# Shaping a nanobody against a bacterial phosphatase

The target is a phosphatase from Alteromonadales, or possibly one domain of it.

Target sequence: MVKYLLHLFALTGLYLASVNLVTADETESYSRLSGLENFQVNNESMMSSGQPNQQQFEALQAIGVTKVIDLIPSDRSEESALMAKLGLTYHNIPVVWENPRVEDFEHYVTLMQLSDGNDGITLTHCKLNWRGAAFTYLYRVTQLNESEAIAKKDLLAIWQPDEIWQKFIDDVKAKY

Starting nanobody: EVQLVESGGGLVQAGGSLRLSCVASGINVEDHNLAWYRQPPGNERDWVATIVFEFTPEADSVKGRFTVSRDNAKNTLYLQMNSLEPEDTATYYCWDRRSKIWGQGTLVTVSS

The two are predicted to dock like this:
């Protein structure tokens, strides 16, 4: 279990005890990604998760995320503005839950390969990492040639795709 | 100044085991995204395994044979390599993603 609590009061006029006995490492280490839904480190260059808040985006940036691909449909202007503030590269592919399309994945592949992808980590996220788990799995097996055993384990740790999403997965694999 | 110093490489027979160490200074290994890479003779550097918080993803080629870990008190990253194969022969490097600093490497040679 990872503790992710941030406390503004702990270090004021009482710093002496806090600094010497309880180092900030336990609070800082655990508070960074506490509560980030279904977070995964998929490989050397890919992470996936449910929807991060600002503190969680800052923590992800600190561990190497430079690019964010957001799969949530609807108005994403608030997140887009946050990404600009943090200096993270941001793209949105509105993947409709009831109708994921092969063209959505084709767009995802283009964005994954668009920049100088040699030195940054891409975070793929949606609300709960259900869409993200499917998209990262498909990228890993169709584009990176990772084994089914490794990539599918990550997908199934999040969810078992239903009939619609399994058909989407099958259609993508038939194309690649 | 960030420094990463690998050790533990050597000659080992196929099927054997080695543990590599990477001693860090200038960073805390607990708070960083750290990785092992390897460079086989005449080839490019390949990712082996990563440790960030509790997550330890690994490359297909080493799955189930290699384990990455760390000792925060010694500020040291480890790579436990089991069931070694001749194809594991390489110079092994540790790498800190935040600072982009590489260690100098340690050579592992696996004989048949």
């Amino acid at each position: 279990m990872v503790k992710y609590l941030l406390h503004l009061f702990a270090l004021t006029g009482l710093y002496l005890a806090s600094v010497n006995l309880v180092t900030a490492d336990e609070t800082e280490s655990y508070s960074r990604l506490s509560g980030l839904e279904n977070f995964q480190v998929n490989n050397e260059s890919m992470m996936s998760s449910g929807q991060p808040n600002q503190q969680q985006f800052e923590a992800l940036q600190a561990i190497g995320v430079t690019k964010v691909i957001d799969l949530i449909p609807s108005d994403r202007s608030e997140e887009s503005a946050l990404m600009a503030k943090l200096g993270l590269t941001y793209h949105n592919i509105p993947v409709v839950w009831e109708n994921p399309r092969v063209e959505d994945f084709e767009h995802y592949v283009t964005l994954m390969q668009l920049s100088d992808g040699n030195d940054g980590i891409t975070l793929t996220h949606c609300k709960l990492n259900w869409r993200g788990a499917a998209f990262t799995y498909l990228y890993r097996v169709t584009q990176l040639n990772e084994s089914e055993a490794i990539a599918k384990k990550d997908l199934l740790a999040i969810w078992q795709p239903d009939e619609i999403w399994q058909k989407f997965i099958d259609d993508v694999k038939a194309k690649y | 100044e960030v420094q990463l110093v690998e050790s533990g490489g050597g000659l080992v027979q196929a099927g054997g085991s080695l543990r590599l160490s990477c001693v860090a200074s200038g960073i805390n290994v607990e708070d960083h995204n750290l990785a092992w890479y390897r460079q086989p003779p005449g080839n490019e550097r390949d990712w082996v395994a990563t440790i960030v918080f509790e997550f330890t993803p690994e490359a297909d080629s080493v799955k189930g044979r290699f384990t990455v870990s760390r000792d925060n008190a010694k500020n040291t990253l480890y790579l436990q390599m089991n069931s070694l194969e001749p194809e594991d022969t390489a110079t092994y490097y540790c790498w800190d993603r935040r600072s982009k600093i590489w260690g100098q490497g340690t050579l592992v040679t696996v004989s048949s």

The site spans helices, strands and loops. It combines hydrophobic target residues (Leu33, Phe39, Val41, Ile63, Ile121) with acidic ones (Glu44, Asp119, Glu146), and the nanobody meets it with its three CDR loops and part of its framework. Numbering is sequential along each chain and follows no antibody scheme.

All structures and outcomes here come from prediction, and real binding may differ. Each candidate carries mutations in the nanobody and is compared with the parent sequence, the best design up to that point.

## CDR2 and the neighboring loops

The first candidate combines D31T, P57H and E58I, and comes out far behind in the prediction. In the parent, Asp31 in CDR1 has no lasting contact. In CDR2, Pro57 rests on the target's Val41 and Glu58 grazes its Ile150. The candidate cannot be placed reliably on the target. Histidine may be too bulky beside Val41, but the three effects cannot be separated.

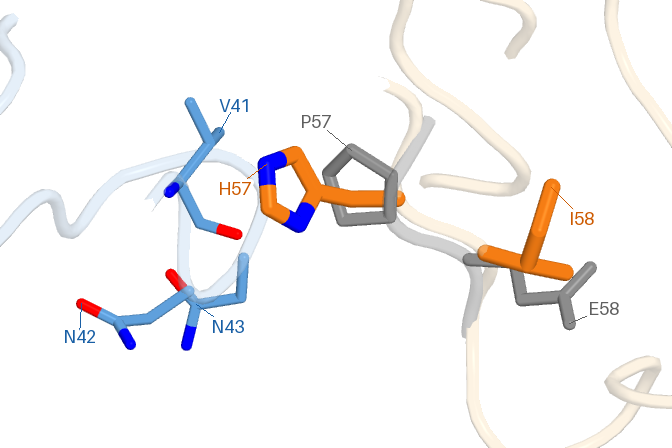
P57H and E58I, laid onto the parent's pose near target Val41, Asn42 and Asn43, with old side chains gray, new ones orange and target residues blue. These views use one predicted model apiece and draw its polar contacts as dashes; some don't hold up in repeat predictions, and the text doesn't count them.

E54V with K100R falls behind. Glu54 in CDR2 has no regular partner, while Lys100 in CDR3 forms a salt bridge with the target's Asp119. Arginine keeps the positive charge, yet the binding geometry becomes uncertain. Either its different shape or the loss of the acid at 54 could be responsible.

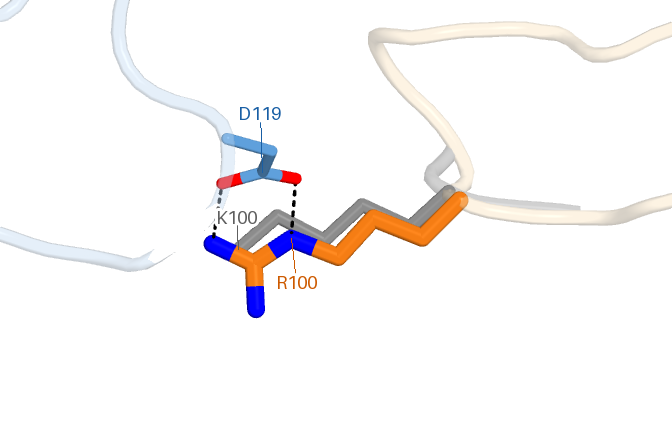
K100R beside target Asp119.

V52L alone puts the candidate far behind. Val52 in CDR2 sits against the target's Val41 and Ile63, and with leucine no dependable complex emerges. Both side chains are hydrophobic, so the likely problem is shape: leucine reaches farther and branches later.

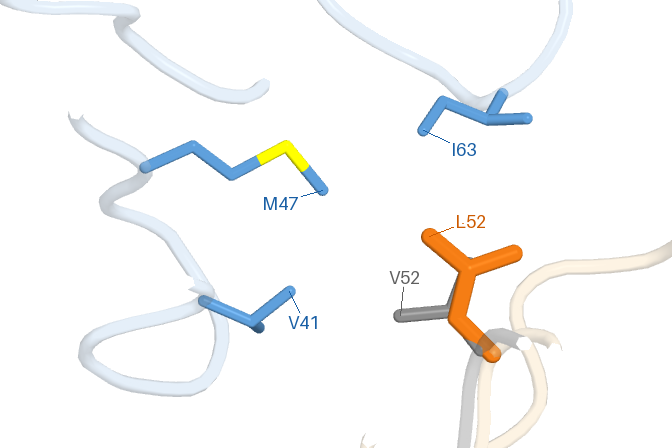
V52L with target Val41, Met47 and Ile63.

The prediction also places D31Q, N33M and R97S, made together, far behind the parent. Asn33 in CDR1 lies against the target's Ile63 and hydrogen-bonds to its backbone. Arg97 in CDR3 bonds to the backbone of target Glu44 and Asp119 and lies along Gly64 and Ile121. The candidate has no clear docking position. Methionine cannot replace the amide's bond and serine lacks arginine's reach, so several losses may add up.

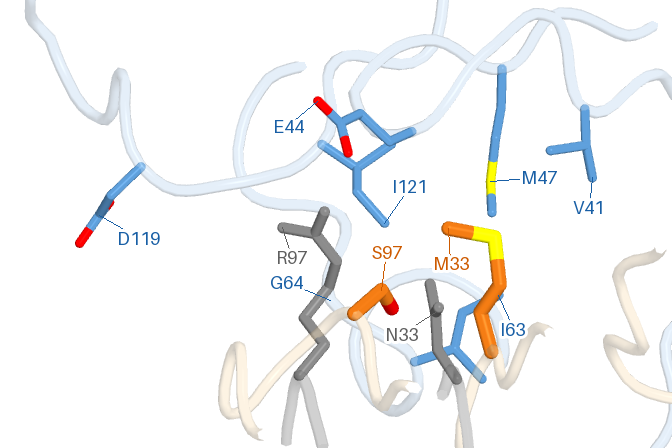
N33M and R97S among target Glu44, Ile63, Gly64, Asp119 and Ile121.

With E54W, the candidate trails by a wide margin and its placement is unreliable. Since Glu54 has no persistent contact in the parent, lost contacts do not explain this. The large indole may crowd the interface or disturb CDR2.

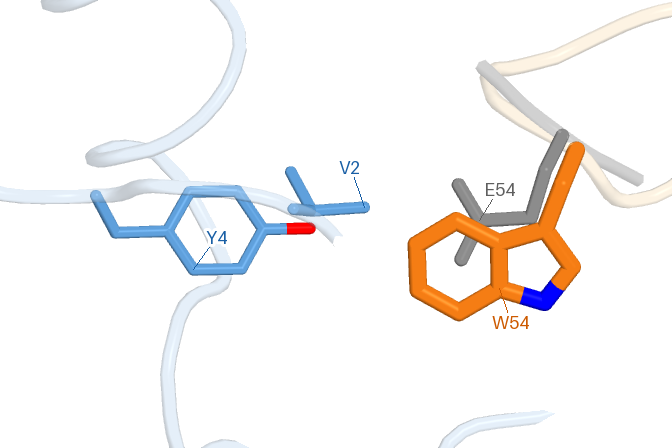
E54W laid onto the parent's pose, with target Val2 and Tyr4.

F53M and F55M together come out far behind. In CDR2, Phe53 covers the target's Leu33 and Ile63, and Phe55 covers its Phe39 and Val41. With two methionines, the model finds no convincing arrangement. Flexible chains may fill this surface less well than flat rings, though the pair does not reveal which ring matters.

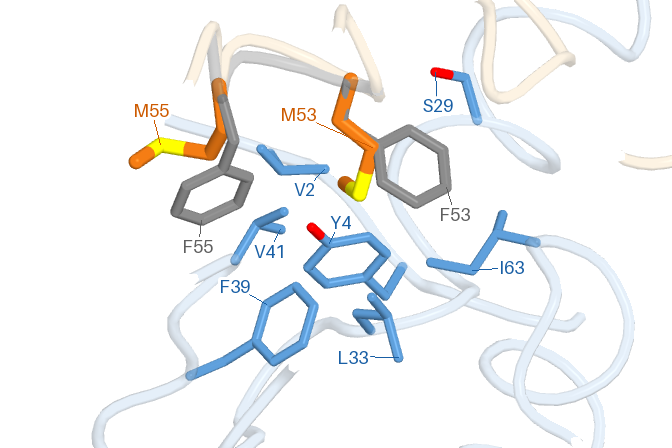
F53M and F55M laid onto the parent's pose, near target Leu33, Phe39, Val41 and Ile63.

## The Tyr30 helix and the Val41 strand

D31F with R98S comes out ahead in the prediction. Where Asp31 had no stable partner, Phe31 lies against the target's helical Glu26, Thr27 and Tyr30. In CDR3, Arg98 gives up its hydrogen bond to the backbone of target Ala62, which Ser98 only brushes. The added packing plausibly outweighs that loss, although neither mutation is tested alone. This candidate becomes the parent sequence.

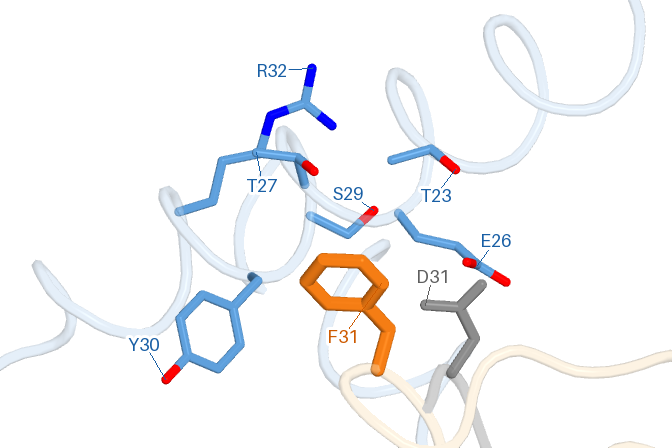
D31F beside target Glu26, Thr27 and Tyr30.

P57A moves ahead of that parent and is carried forward. Pro57 contacts the target's Val41 and Asn43, whereas alanine keeps only Val41. Elsewhere, framework Tyr37 gains contact with target Glu44, and framework Asp60 no longer sits close to the like charge of target Glu146. The binder's Val52 and Phe55 lose contact with target Val41 and Gln40, respectively. Removing the proline ring may let the nanobody settle more comfortably.

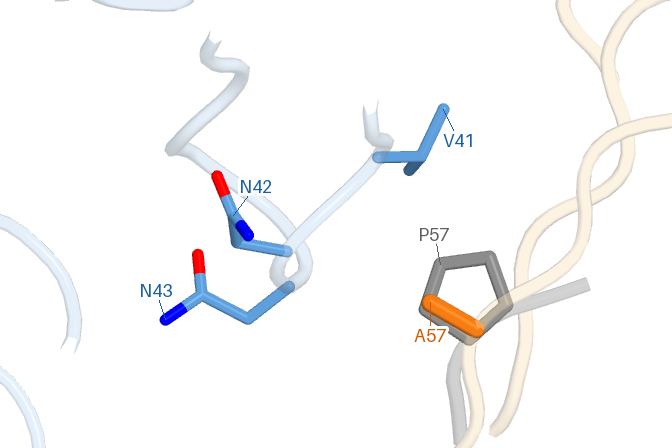
P57A next to target Val41, Asn42 and Asn43.

The combination F31E, A57T and R97E lands far behind, with no trustworthy placement. It removes the ring from the target's Tyr30 helix, enlarges the residue against target Val41, and takes away Arg97's backbone hydrogen bonds. Repulsion is a plausible contributor, since the new acids replace residues that touch the target's Glu26, Glu44 and Asp119.

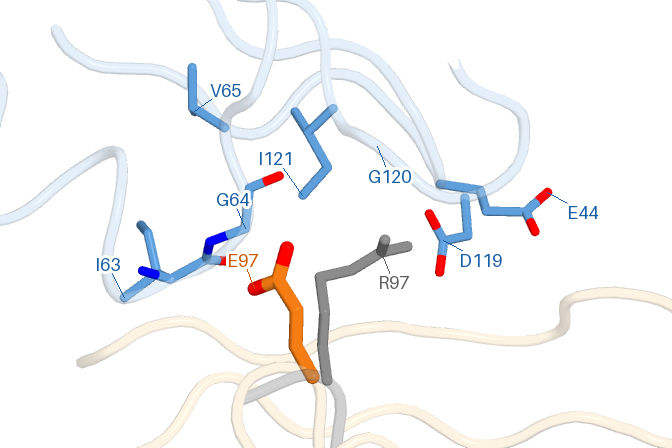
R97E laid onto the parent's pose, near target Glu44, Gly64, Asp119 and Ile121.

## The surface from Leu33 to Ile63

F53S comes out level with the parent. By now Phe53 has no consistent target contact, which may be why the ring is dispensable. Serine touches the target's Tyr30, while the binder's Asp60 loses a hydrogen bond to target Ser147 and again approaches Glu146. The parent keeps Phe53.

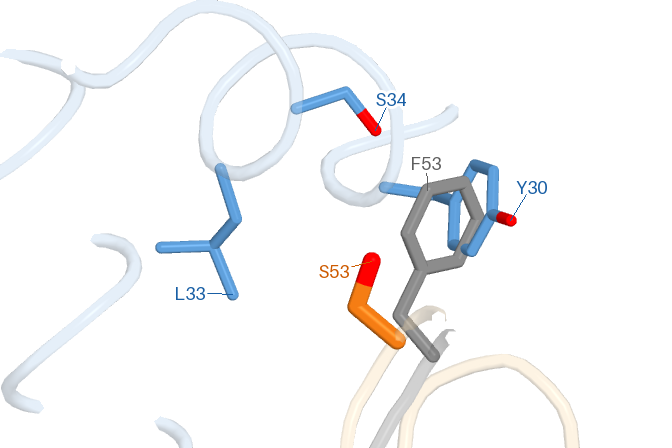
F53S with target Tyr30, Leu33 and Ser34.

For N33L, the prediction is essentially a tie. Asparagine's hydrogen bond to the backbone of target Ile63 gives way to glancing hydrophobic contacts with Met47, Ile63 and Ile121. The binder's Phe55 also leaves target Val41, and its Asp60 nears target Glu146. The backbone bond appears replaceable, but the exchange brings no advantage and is not kept.

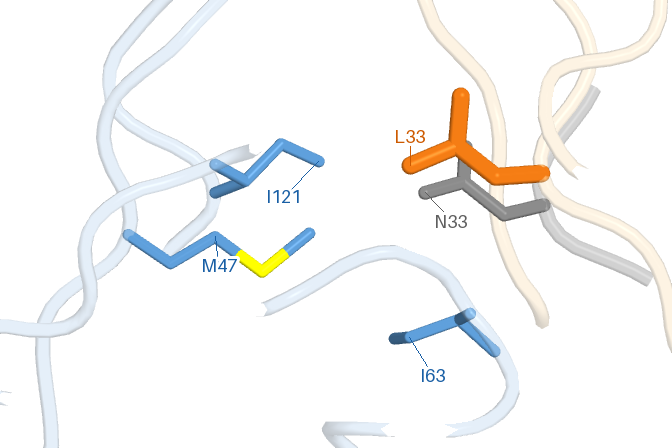
N33L facing target Met47, Ile63 and Ile121.

Together, V52Y, R97K and S98L drop the candidate far behind, leaving its position on the target unresolved. Tyrosine is much larger than the valine resting on target Ile63. Lysine keeps Arg97's charge but lacks the guanidinium group suited to bridging backbone oxygens, and leucine adds bulk near target Ala62. Given the V52L result, position 52 is a reasonable suspect.

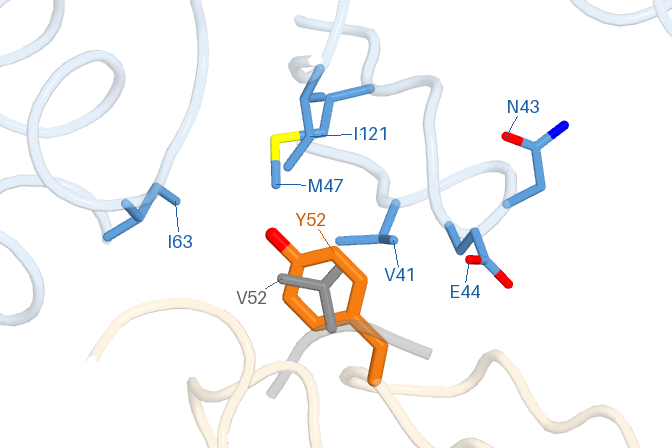
V52Y surrounded by target Val41, Met47, Ile63 and Ile121.

N33L, F53I and S98Q as a set come out ahead. The binder's Leu33 now rests on target Ile63, without the old hydrogen bond. Ile53 reaches the target's Tyr30 and Leu33, where Phe53 made no lasting contact. Gln98, like serine, only skims target Ala62 and Ile63, and the binder's Phe55 loses target Val41. N33L alone was neutral, so the gain probably needs at least one of the other mutations. All three enter the parent sequence.

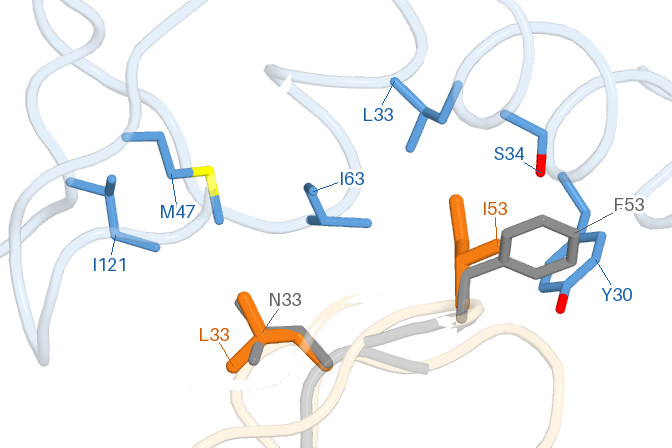
F53I and N33L with target Tyr30, Leu33, Met47, Ile63 and Ile121.

I53L finishes neither ahead nor behind. Leucine contacts the same target residues, Tyr30 and Leu33, suggesting that this spot accepts either branching pattern. Ile53 stays.

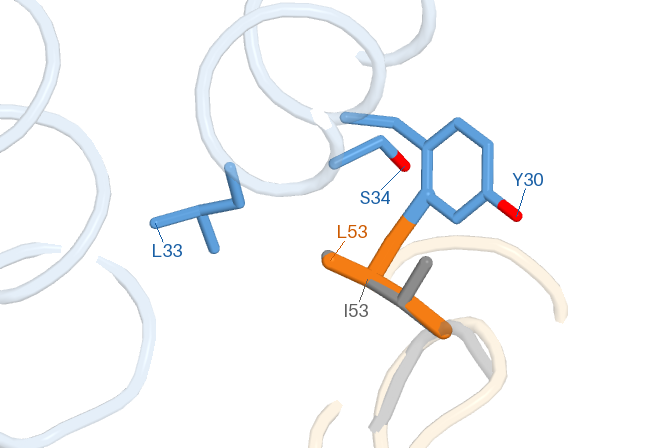
I53L beside target Tyr30, Leu33 and Ser34.

Pairing I53N with T56Q also leaves the prediction about even. Asn53 trades hydrophobic packing for a hydrogen bond to the backbone of target Leu33. Gln56 in CDR2 grazes target Val41 just as threonine does, and the binder's Phe31 loses target Thr27. The polar bond may offset the lost packing. The parent is retained.

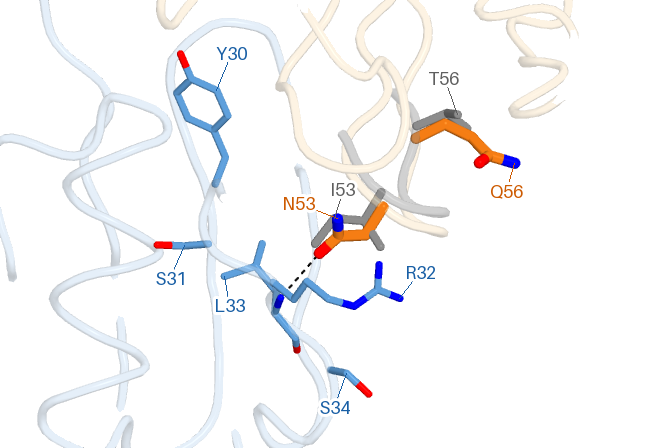
I53N and T56Q, with target residues Tyr30 through Ser34.

V52S comes out far behind. Val52 presses on the target's Ile63, and with serine the model no longer docks the nanobody with confidence. Serine is smaller and polar, so it probably leaves that hydrophobic surface poorly covered. Alongside the leucine and tyrosine candidates, this suggests a closely fitted space. Val52 stays.

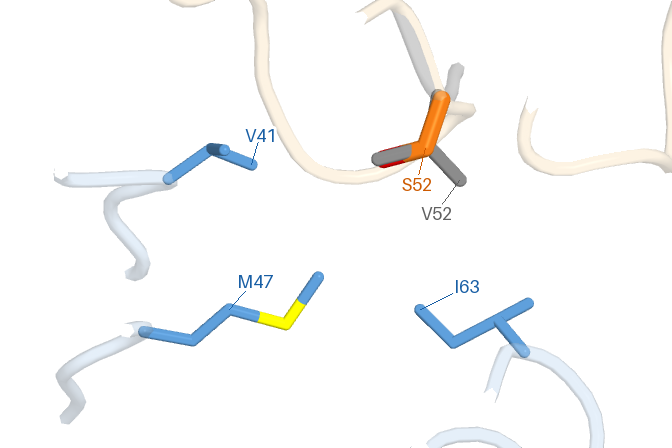
V52S laid onto the parent's pose, with target Val41, Met47 and Ile63.

## The assembled interface

The best design overall is the candidate that introduced N33L, F53I and S98Q. It differs from the start by D31F, N33L, F53I, P57A and R98Q, comes out far ahead of it in the prediction, and has a confidently modelled interface.

Final nanobody: EVQLVESGGGLVQAGGSLRLSCVASGINVEFHLLAWYRQPPGNERDWVATIVIEFTAEADSVKGRFTVSRDNAKNTLYLQMNSLEPEDTATYYCWDRQSKIWGQGTLVTVSS

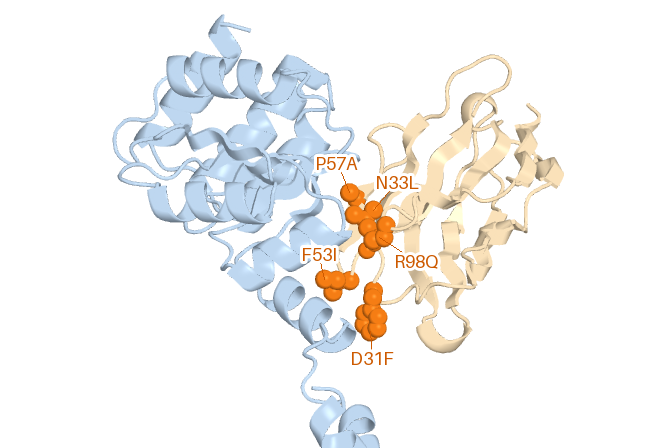
The final complex, with the target pale blue, the nanobody pale orange and side chains that differ from the start as orange spheres.

## What this target wants from a binder

The predictions favor hydrophobic side chains of the right size. Binder position 52 is the clearest case, with valine on target Ile63 preferred to both leucine and serine. The best design adds Leu33 against the same target residue, the ring of Phe31 along the target's Tyr30 helix, and Phe55 on target Phe39. At 57, alanine is favored over proline beside target Val41. Position 53 is more forgiving: isoleucine or leucine can pack there, and asparagine can hydrogen-bond instead.

The framework contributes too, though these residues are never varied. Tyr37 and Trp47 meet the target's Glu44, Asp60 hydrogen-bonds to its Ser147, and Lys63 lies on its Ile150.

The predictions also lean toward keeping Glu54, which hydrogen-bonds to target Ser34 in the final model, and Arg97, which there rests on target Gly64 and Ile121. Every candidate replacing Arg97 falls far behind, though always with other mutations present. The clearest things to avoid are a change of size at 52 and tryptophan at 54. More tentatively, the predictions disfavor new acids facing the target's acidic residues and the replacement of both CDR2 phenylalanines with methionine.